# A helical minibinder on a Flavobacterium lipocalin-like domain

The starting design was a helical minibinder of 75 residues, modelled against a lipocalin-like domain-containing protein from Flavobacterium.

Target sequence: MKHKFLALGLAGLFMTSCSSDDDNSNNVNMSLLTTKKWYYVSDRVNGETIPYEDHETCGKDYVEFTTTGTVSHVDVWNCNGNTPETETIPGTYNVTGKNIVINMAGFTLGANVKRLTSETLVLESQYDYDEDGTPETVTQTYTSQP

Starting binder sequence: QKNKYYKKVYELLAKIKKLPPNSDEAIELLKKIFKIIEKFKKKKFSISQQFLAQSLLQQGNYEILEKLIKKLKKK

Backbone model:
């Protein structure tokens, strides 16, 4: 039953089912997060967008989350003709509300899941990008579209 | 000259391999490698690439770290 209630002239649906109990606005949609490859797109920091320019022609780099609390970075580091040569770097993650904590080899990144749709993942974190001792707000954008 | 640039990156990698993987010095040398590559390729690297490289360094996973650095140095 996915069609819009906006079928012409129909009312009533709106006022009965949609109570103030929509908890999903405060929680990560784990079905969306864990069922897709999230390809790197760009960072934004200090008013500048930095595109991810390190994809190979034979395949793209992505991050993938599992339902069991693991996360993997899959890096295409070389092309053998059209065949990607990859490395998989494992980690763990945990989600609480809209916050995600990723741990890879003891390195921890805490981020807010700023947006998650079927096509887009945006993480927001604090990181000392320009190494001046003060963290900047960084947003990292991923797409599920290869 | 391209050979001098690559030589410096490999010298820094060799120094990193002799340091404790969690040391601040090893991390600072890795950041220097990124600055050298950024200068010669005239591009900025994503935070994801820098974070991943630091994670591999702290794992002591020099084989994968070296593959990553080689990819980043490519044209």
């Amino acid at each position: 039953m996915k069609h819009k209630f906006l079928a012409l002239g129909l009312a009533g649906l709106f006022m009965t089912s949609c109570s103030s109990d929509d908890d999903n606005s405060n929680n990560v949609n784990m079905s969306l997060l864990t069922t897709k490859k999230w390809y790197y797109v760009s960072d934004r920091v200090n008013g500048e967008t930095i595109p991810y320019e390190d994809h190979e022609t034979c395949g793209k780099d992505y991050v993938e989350f599992t339902t069991t609390g693991t996360v993997s970075h899959v890096d295409v580091w070389n092309c053998n003709g059209n065949t990607p040569e990859t490395e998989t770097i494992p980690g763990t993650y945990n989600v609480t509300g809209k916050n995600i904590v990723i741990n890879m080899a003891g390195f921890t990144l805490g981020a807010n899941v700023k947006r998650l749709t079927s096509e887009t993942l945006v993480l927001e974190s604090q990181y000392d990008y320009d190494e001046d001792g003060t963290p900047e707000t960084v947003t990292q954008t991923y797409t599920s579209q290869p | 000259q391209k050979n001098k640039y690559y030589k410096k990156v490999y010298e820094l990698l060799a120094k990193i391999k002799k340091l404790p993987p969690n040391s601040d010095e090893a991390i600072e040398l890795l950041k220097k490698i990124f600055k050298i590559i950024e200068k010669f390729k005239k591009k900025k690297f994503s935070i994801s690439q820098q974070f991943l490289a630091q994670s591999l360094l702290q794992q002591g996973n020099y084989e994968i770290l070296e593959k990553l650095i080689k990819k980043l140095k490519k044209k």

The binder's helix 3 lay across the target's strands. Its Ile47, Phe51 and Leu52 met aromatic and aliphatic target residues, including Tyr127, Phe107 and Ile89, while its Ser48 and Gln49 supplied hydrogen bonds. Lysines in helix 4 and in the loop before helix 3 paired with acidic groups on the target.

All structures and outcomes here were computed, with each verdict drawn from a predicted interface rather than from an experiment. Each mutant was built on the incumbent, the best design up to that point, and compared with it.

## Helix 4 and the surface around target Trp77

The first mutant, Lys71Arg, was predicted to destabilize the complex severely. In the starting design, binder Lys71 formed salt bridges with target Asp61 and Asp75, hydrogen-bonded to the backbone of target Asp54 and Val76, and rested against target Trp77. The mutant could not be placed on the target with confidence, so its contacts are unknown. Since arginine keeps the positive charge, shape probably matters here: lysine's compact ammonium group may fit among these oxygens where a broad, flat guanidinium cannot.

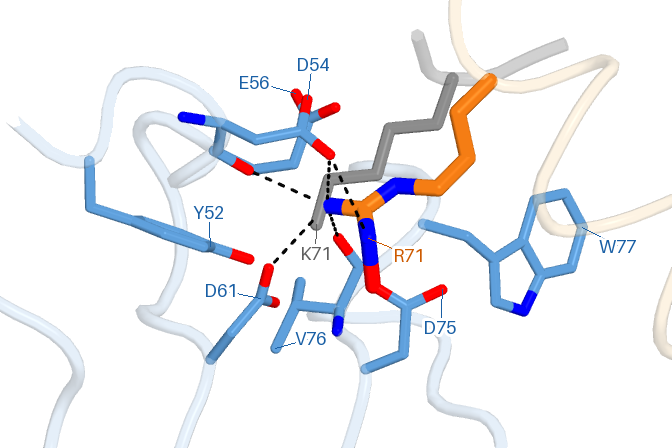
Lys71Arg, with the old side chain in gray, the new one in orange and target residues, including Asp54, Asp61, Asp75, Val76 and Trp77, in blue. Each close-up shows one of several predicted models, with close polar atoms joined by dashes; the discussion ignores those that don't recur across predictions.

Lys67Gln also came out far behind in the prediction. Binder Lys67 had lain against target Trp77 and formed a salt bridge with target Glu87, whereas the mutant had no reliable binding arrangement. Glutamine can donate hydrogen bonds but is shorter and uncharged, which suggests that this position needs a positive group within reach of the glutamate.

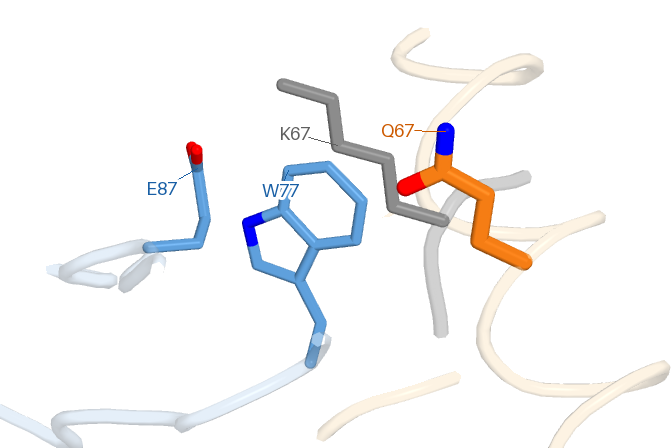
Lys67Gln beside target Trp77 and Glu87.

## The loop before helix 3 and the end of helix 4

With Lys44Pro, the complex was predicted to be less stable. The binder's loop lysine had paired with target Glu48 and leaned on target Ile50; after the change, the binder's placement was uncertain. Proline removes the charge and restricts the backbone, and either effect could have contributed.

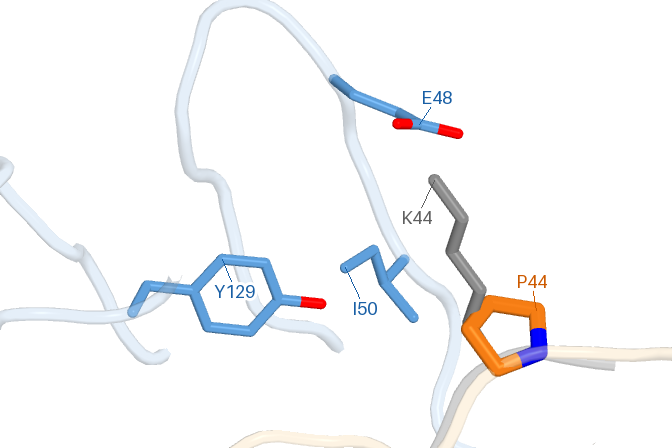
Lys44Pro with target Glu48, Ile50 and Tyr129.

Leu72Met came out ahead in the prediction and became the incumbent. Binder Leu72 had packed against target Asp54, while the methionine only grazed it. A flexible, unbranched side chain may sit more easily beside that carboxylate, but the contacts do not explain the gain.

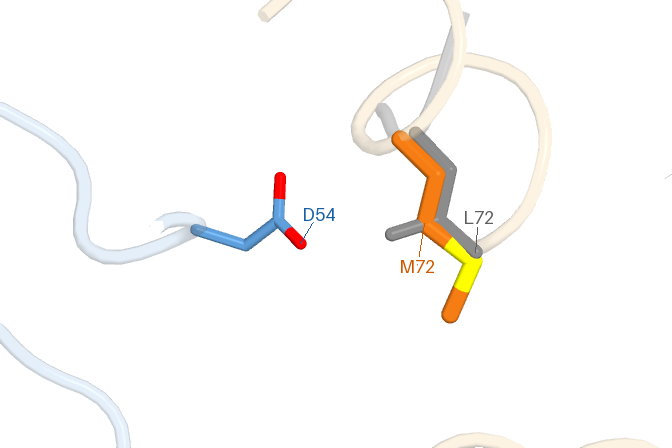
Leu72Met next to target Asp54.

Lys43Arg left the predicted stability essentially unchanged. The arginine kept the lysine's salt bridge to target Asp54, and nearby binder residues picked up some packing, such as Ile47 against target Asp43. Unlike position 71, this loop position seemed to accept either positive side chain. The incumbent kept its lysine.

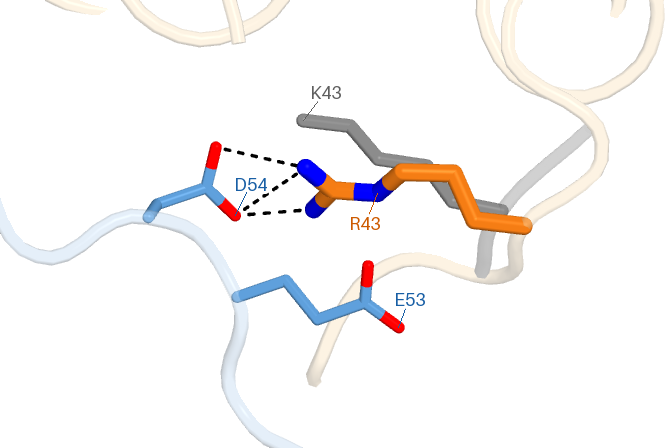
Lys43Arg near target Glu53 and Asp54.

Lys31Asn + Lys43Thr + Gln58Ile + Met72His was predicted to destabilize the complex. On the binder, Asn31 made closer contact with target Glu131, and His72 hydrogen-bonded to target Asp54. However, Thr43 lacked the salt bridge to that aspartate, and Ile58 lost the glutamine's contact with target Phe107. Binder Lys44 also let go of target Glu48, and binder Ser55 lost a hydrogen bond to the backbone of target Met104. The losses may have outweighed the gains, though no single change can be blamed.

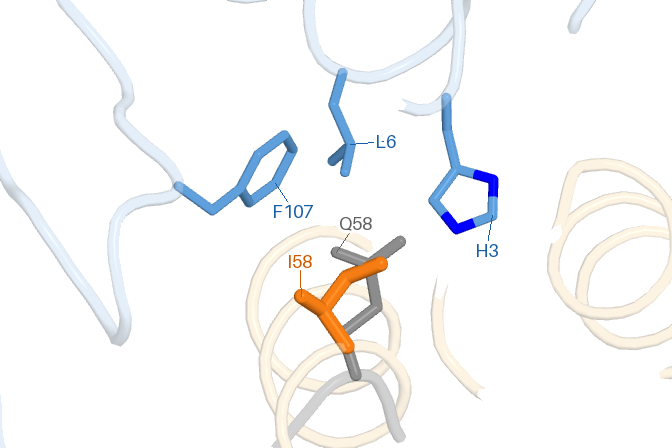
Gln58Ile with target His3, Leu6 and Phe107.

## The helices over target Ile89 and Phe107

Ile64Phe fell far behind in the prediction. Binder Ile64, in helix 4, had packed on target Glu87 and Ile89. The phenylalanine kept those partners and also reached target Asp75, while binder Leu68 lost its contact with that aspartate. One plausible reading is that the ring crowded an acidic patch on which binder Lys67 and Lys71 depended. Touching more of the target did not make a better interface.

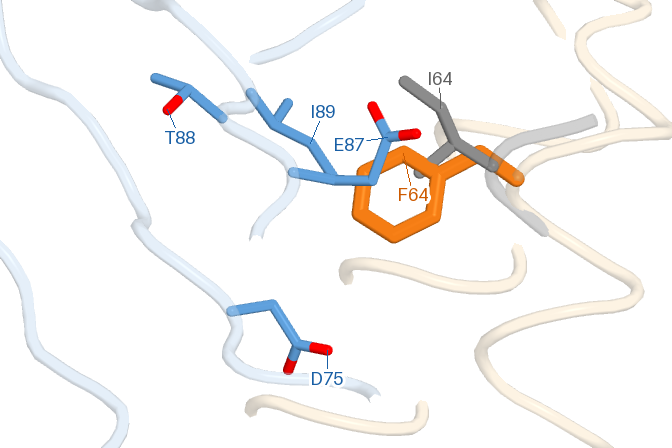
Ile64Phe among target Asp75, Glu87, Thr88 and Ile89.

Gln58Ala + Ile64Ala + Lys67Arg + Lys75Asn came out level with the incumbent in the prediction and was not kept. Binder Ala58 still met target Phe107, and Ala64 retained target Glu87 while giving up Ile89. Binder Arg67 preserved the salt bridge to Glu87 and the packing on target Trp77, consistent with a need for positive charge there. At the binder's tip, Asn75 stayed against target Asp54 but lacked the lysine's hydrogen bond to the backbone of target His55. Small side chains thus looked tolerable at 58 and 64, although opposing effects could have cancelled.

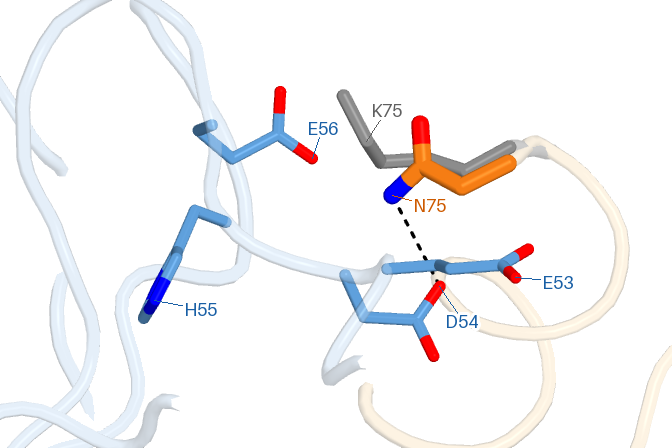
Lys75Asn alongside target Glu53, Asp54, His55 and Glu56.

The single change Gln54Leu was predicted to stabilize the complex, and it joined Met72 in the incumbent. Both the old and the new binder side chain packed on target Phe107. With the partner unchanged, the likely advantage was a better match between leucine's hydrocarbon surface and the aromatic ring.

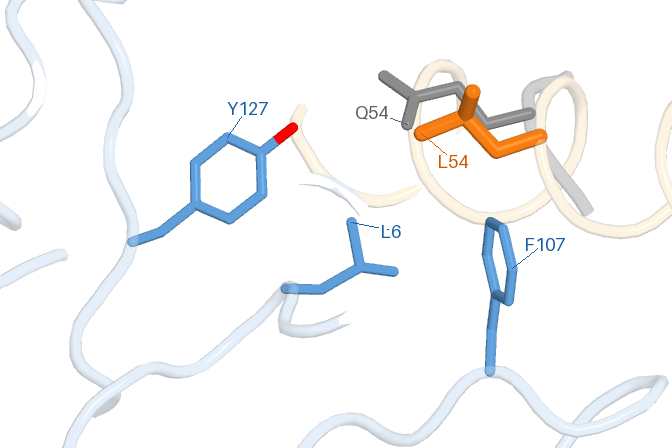
Gln54Leu with target Leu6, Phe107 and Tyr127.

Next came Ser46Thr + Leu54Lys + Gln58Ala + Ile64Ala, which moved ahead in the prediction and became the incumbent. Binder Thr46 kept the serine's contact with target Tyr52 and added target Asp43. Binder Lys54 still lay on target Phe107 and now also hydrogen-bonded to target Tyr127; lysine's long carbon chain can pack much as leucine does while its tip serves a polar partner. Binder Ala58 gave up a hydrogen bond to the backbone of target Ala105, Ala64 gave up target Ile89, and Ile47 gained packing on target Leu109.

The two alanines had already appeared in a neutral mutant, which makes Thr46 and Lys54 tempting explanations. Their companions differed, however, so the credit belongs to the whole set.

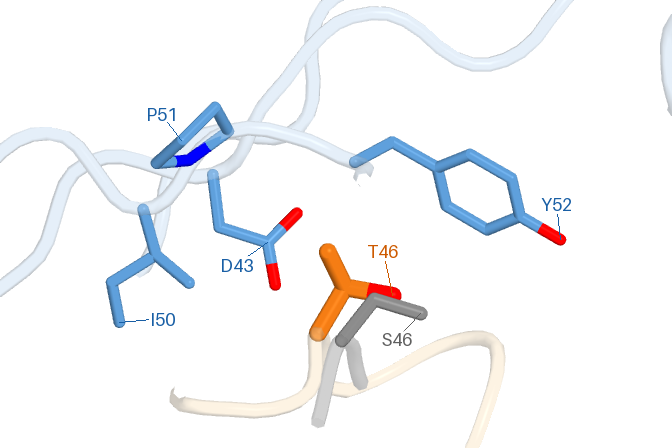
Ser46Thr with target Asp43, Ile50, Pro51 and Tyr52.

## The acidic rim around target Asp54

Phe45Arg made no appreciable difference to the predicted stability and was set aside. The binder's backbone hydrogen bond to target Tyr129 survived, and the arginine added a salt bridge to target Asp54. Binder Lys43 gained another to target Glu53, while Lys71 lost its packing on target Glu56. Extra ion pairs may be worth little on a rim that already has positive partners, since charged groups must shed water to form them.

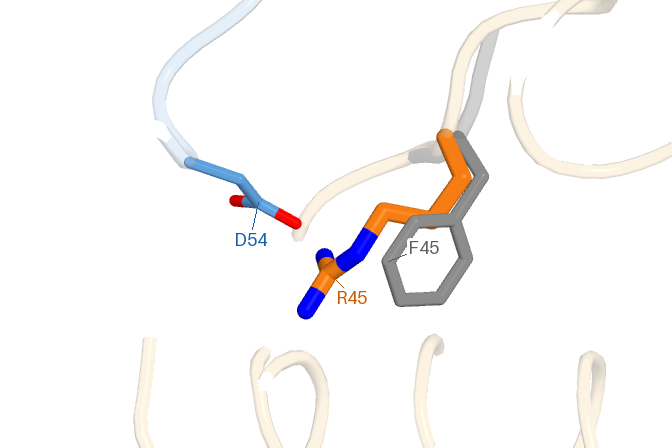
Phe45Arg near target Asp54.

The combination Lys44Pro + Gln50Arg + Lys74Arg + Lys75Asn came out behind in the prediction. Binder Arg50 formed a new salt bridge with target Glu131, and Arg74 kept the pairing with target Glu56 while adding a hydrogen bond to the backbone of target Trp77. Against that, binder Pro44 touched target Ile50 but could not pair with Glu48, and Asn75 had no lasting contact. Helix 3 also lost the hydrogen bonds from its Ser48 to target Tyr142 and from its Lys54 to target Tyr127. The proline is a reasonable suspect, having been unfavorable alone.

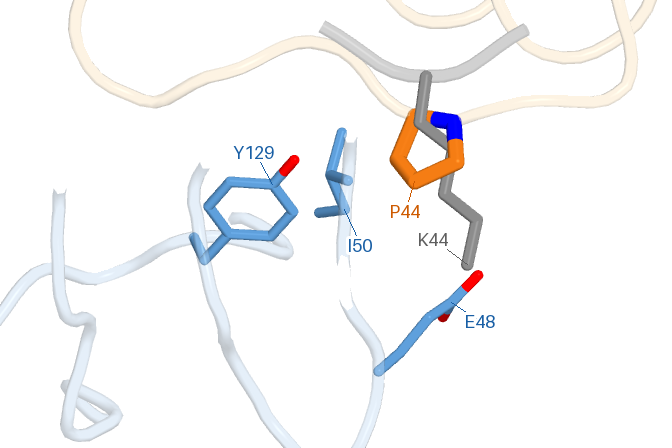
Lys44Pro, from the combined mutant, with target Glu48, Ile50 and Tyr129.

Lys43Gln was predicted to destabilize the complex. The glutamine rested on target Glu53 in place of the salt bridge to target Asp54. Binder Lys41 took up that pairing, but binder Lys75 lost its hold on target Asp54 and His55. Together with the neutral arginine change and the unfavorable mutant containing threonine, this suggests that position 43 benefits from a positive charge.

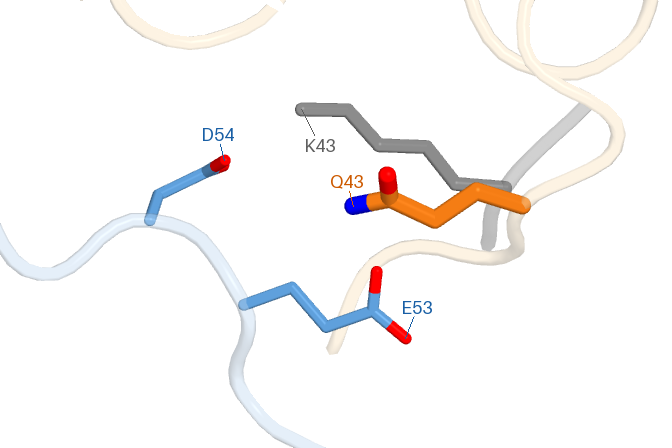
Lys43Gln beside target Glu53 and Asp54.

A large predicted loss of stability followed Lys31Leu + Lys43Glu + Leu52Glu + Lys71Ile. No trustworthy arrangement of the complex emerged, so only the old contacts can guide interpretation. Binder Lys31 had touched target Glu131, and Lys43 had paired with target Asp54, which a glutamate would be expected to repel. Binder Leu52 had nestled against target His73, Ile89 and Met104, a largely nonpolar setting ill suited to a carboxylate. Isoleucine at 71 could supply none of the lysine's salt bridges or side-chain hydrogen bonds. Several of these changes might have been damaging alone.

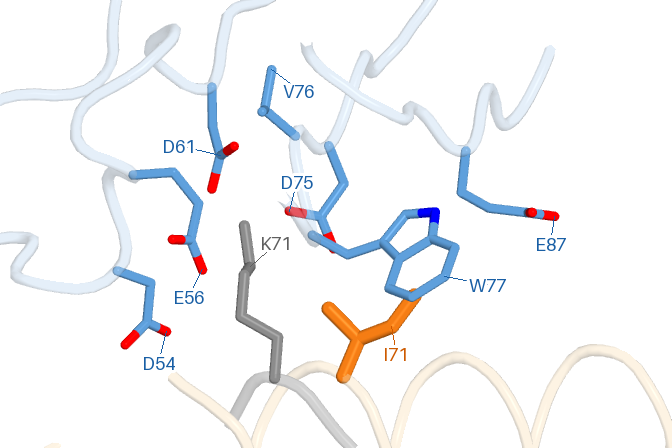
Lys71Ile with target residues including Asp54, Asp61, Asp75, Val76 and Trp77.

## Helix 3, helix 4 and the binder's tail

Ser55His + Gln59Arg + Leu68Phe + Lys75Ala came out far behind in the prediction. Binder Ser55 had hydrogen-bonded to the backbone of target Met104, whereas the larger histidine sat on target Ile89. Binder Arg59 left the glutamine's partner, target Ala105, and only brushed target Glu87. Binder Phe68 and Ala75 made faint contacts with target Asp54 and Glu53, respectively. Unchanged parts of helix 3 suffered too: its Ile47, Ser48 and Phe51 lost target Leu109, Tyr142 and Ile102, respectively. This pattern suggests that the added bulk shifted the helix from its seat.

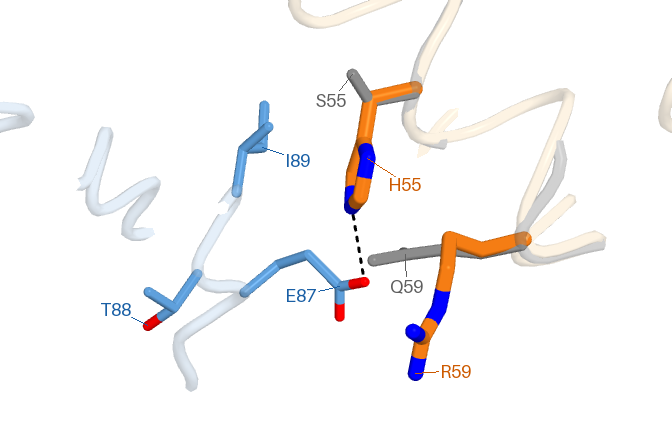
Ser55His and Gln59Arg, with the old binder laid onto the new pose, near target Glu87, Thr88 and Ile89.

Phe45Ile + Leu56Ile + Leu68Glu + Lys75Pro was predicted to destabilize the complex greatly. Binder Ile45 lost the backbone hydrogen bond to target Tyr129, Ile56 kept the leucine's packing on target Ile89, and Pro75 made no persistent contact. Where binder Leu68 had lightly touched target Asp75, the glutamate placed a negative charge close to it. Binder Lys43 switched from target Asp54 to Glu53, and Ile47 lost target Leu109 and Gln140. Repulsion at 68 is a plausible cause, but it was not tested alone.

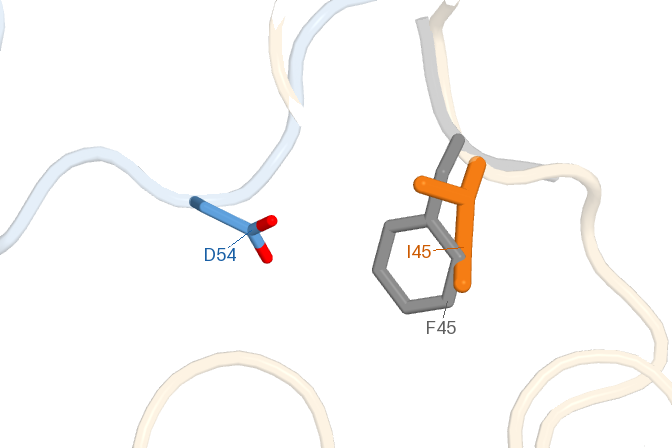
Phe45Ile near target Asp54.

Lys75Leu neither gained nor lost ground in the prediction, and the incumbent stayed. The leucine abandoned the lysine's contacts with target Asp54 and His55, while binder Gln50 gained a hydrogen bond to target Tyr127. The terminal lysine therefore appeared dispensable, perhaps because contacts made by a mobile chain end contribute little.

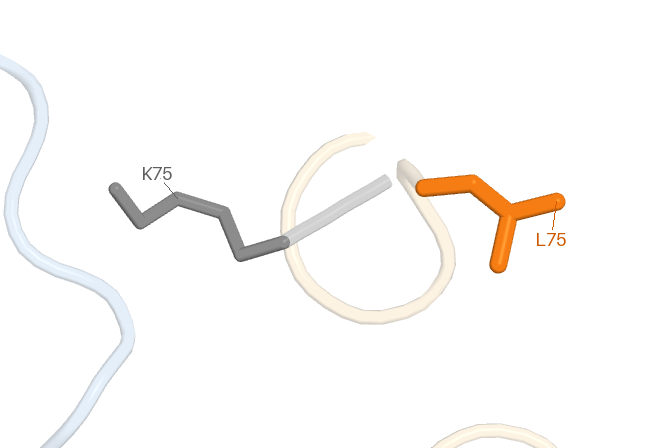
Lys75Leu, with the old binder laid onto the new pose and no target residue close enough to be drawn.

## The assembled interface

The best design was the incumbent carrying Ser46Thr + Gln54Lys + Gln58Ala + Ile64Ala + Leu72Met relative to the start. It came out far ahead of the starting design in the prediction, with a confidently modelled interface.

Final binder sequence: QKNKYYKKVYELLAKIKKLPPNSDEAIELLKKIFKIIEKFKKKKFTISQQFLAKSLLAQGNYEALEKLIKKMKKK

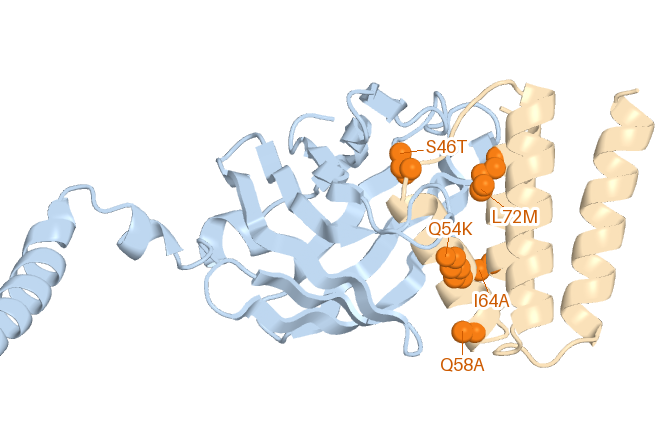
The final complex, with the target in pale blue, the binder in pale orange and the side chains that differ from the start as orange spheres.

The predictions favor a binder whose helix 3 sits closely on the target's strands. Hydrophobic binder residues Ile47, Phe51 and Leu52 cover the surface formed by target Ile89, Met104, Phe107, Leu109 and Tyr127, with hydrogen bonds from binder Ser48, Gln49 and Ser55 alongside. These roles rest mainly on modelled contacts, since none of those positions was changed alone. At binder position 54, the predictions favor a side chain with enough hydrocarbon to lie on target Phe107: leucine, or lysine within the final combination. That combination also accommodated threonine at 46 and alanine at 58 and 64, and methionine was preferred to leucine at 72.

Around this core, the predictions favor positive binder residues facing the target's acids. They point to lysine specifically at 71, for target Asp61 and Asp75, to lysine or arginine at 43 and probably 67, and to keeping Lys44 opposite target Glu48. They argue against proline at 44, an aromatic ring at 64 and neutral replacements at 43 or 67. Less certainly, because the evidence comes from combined changes, they disfavor acidic residues at 43, 52 and 68 and added bulk around 55, 59 and 68.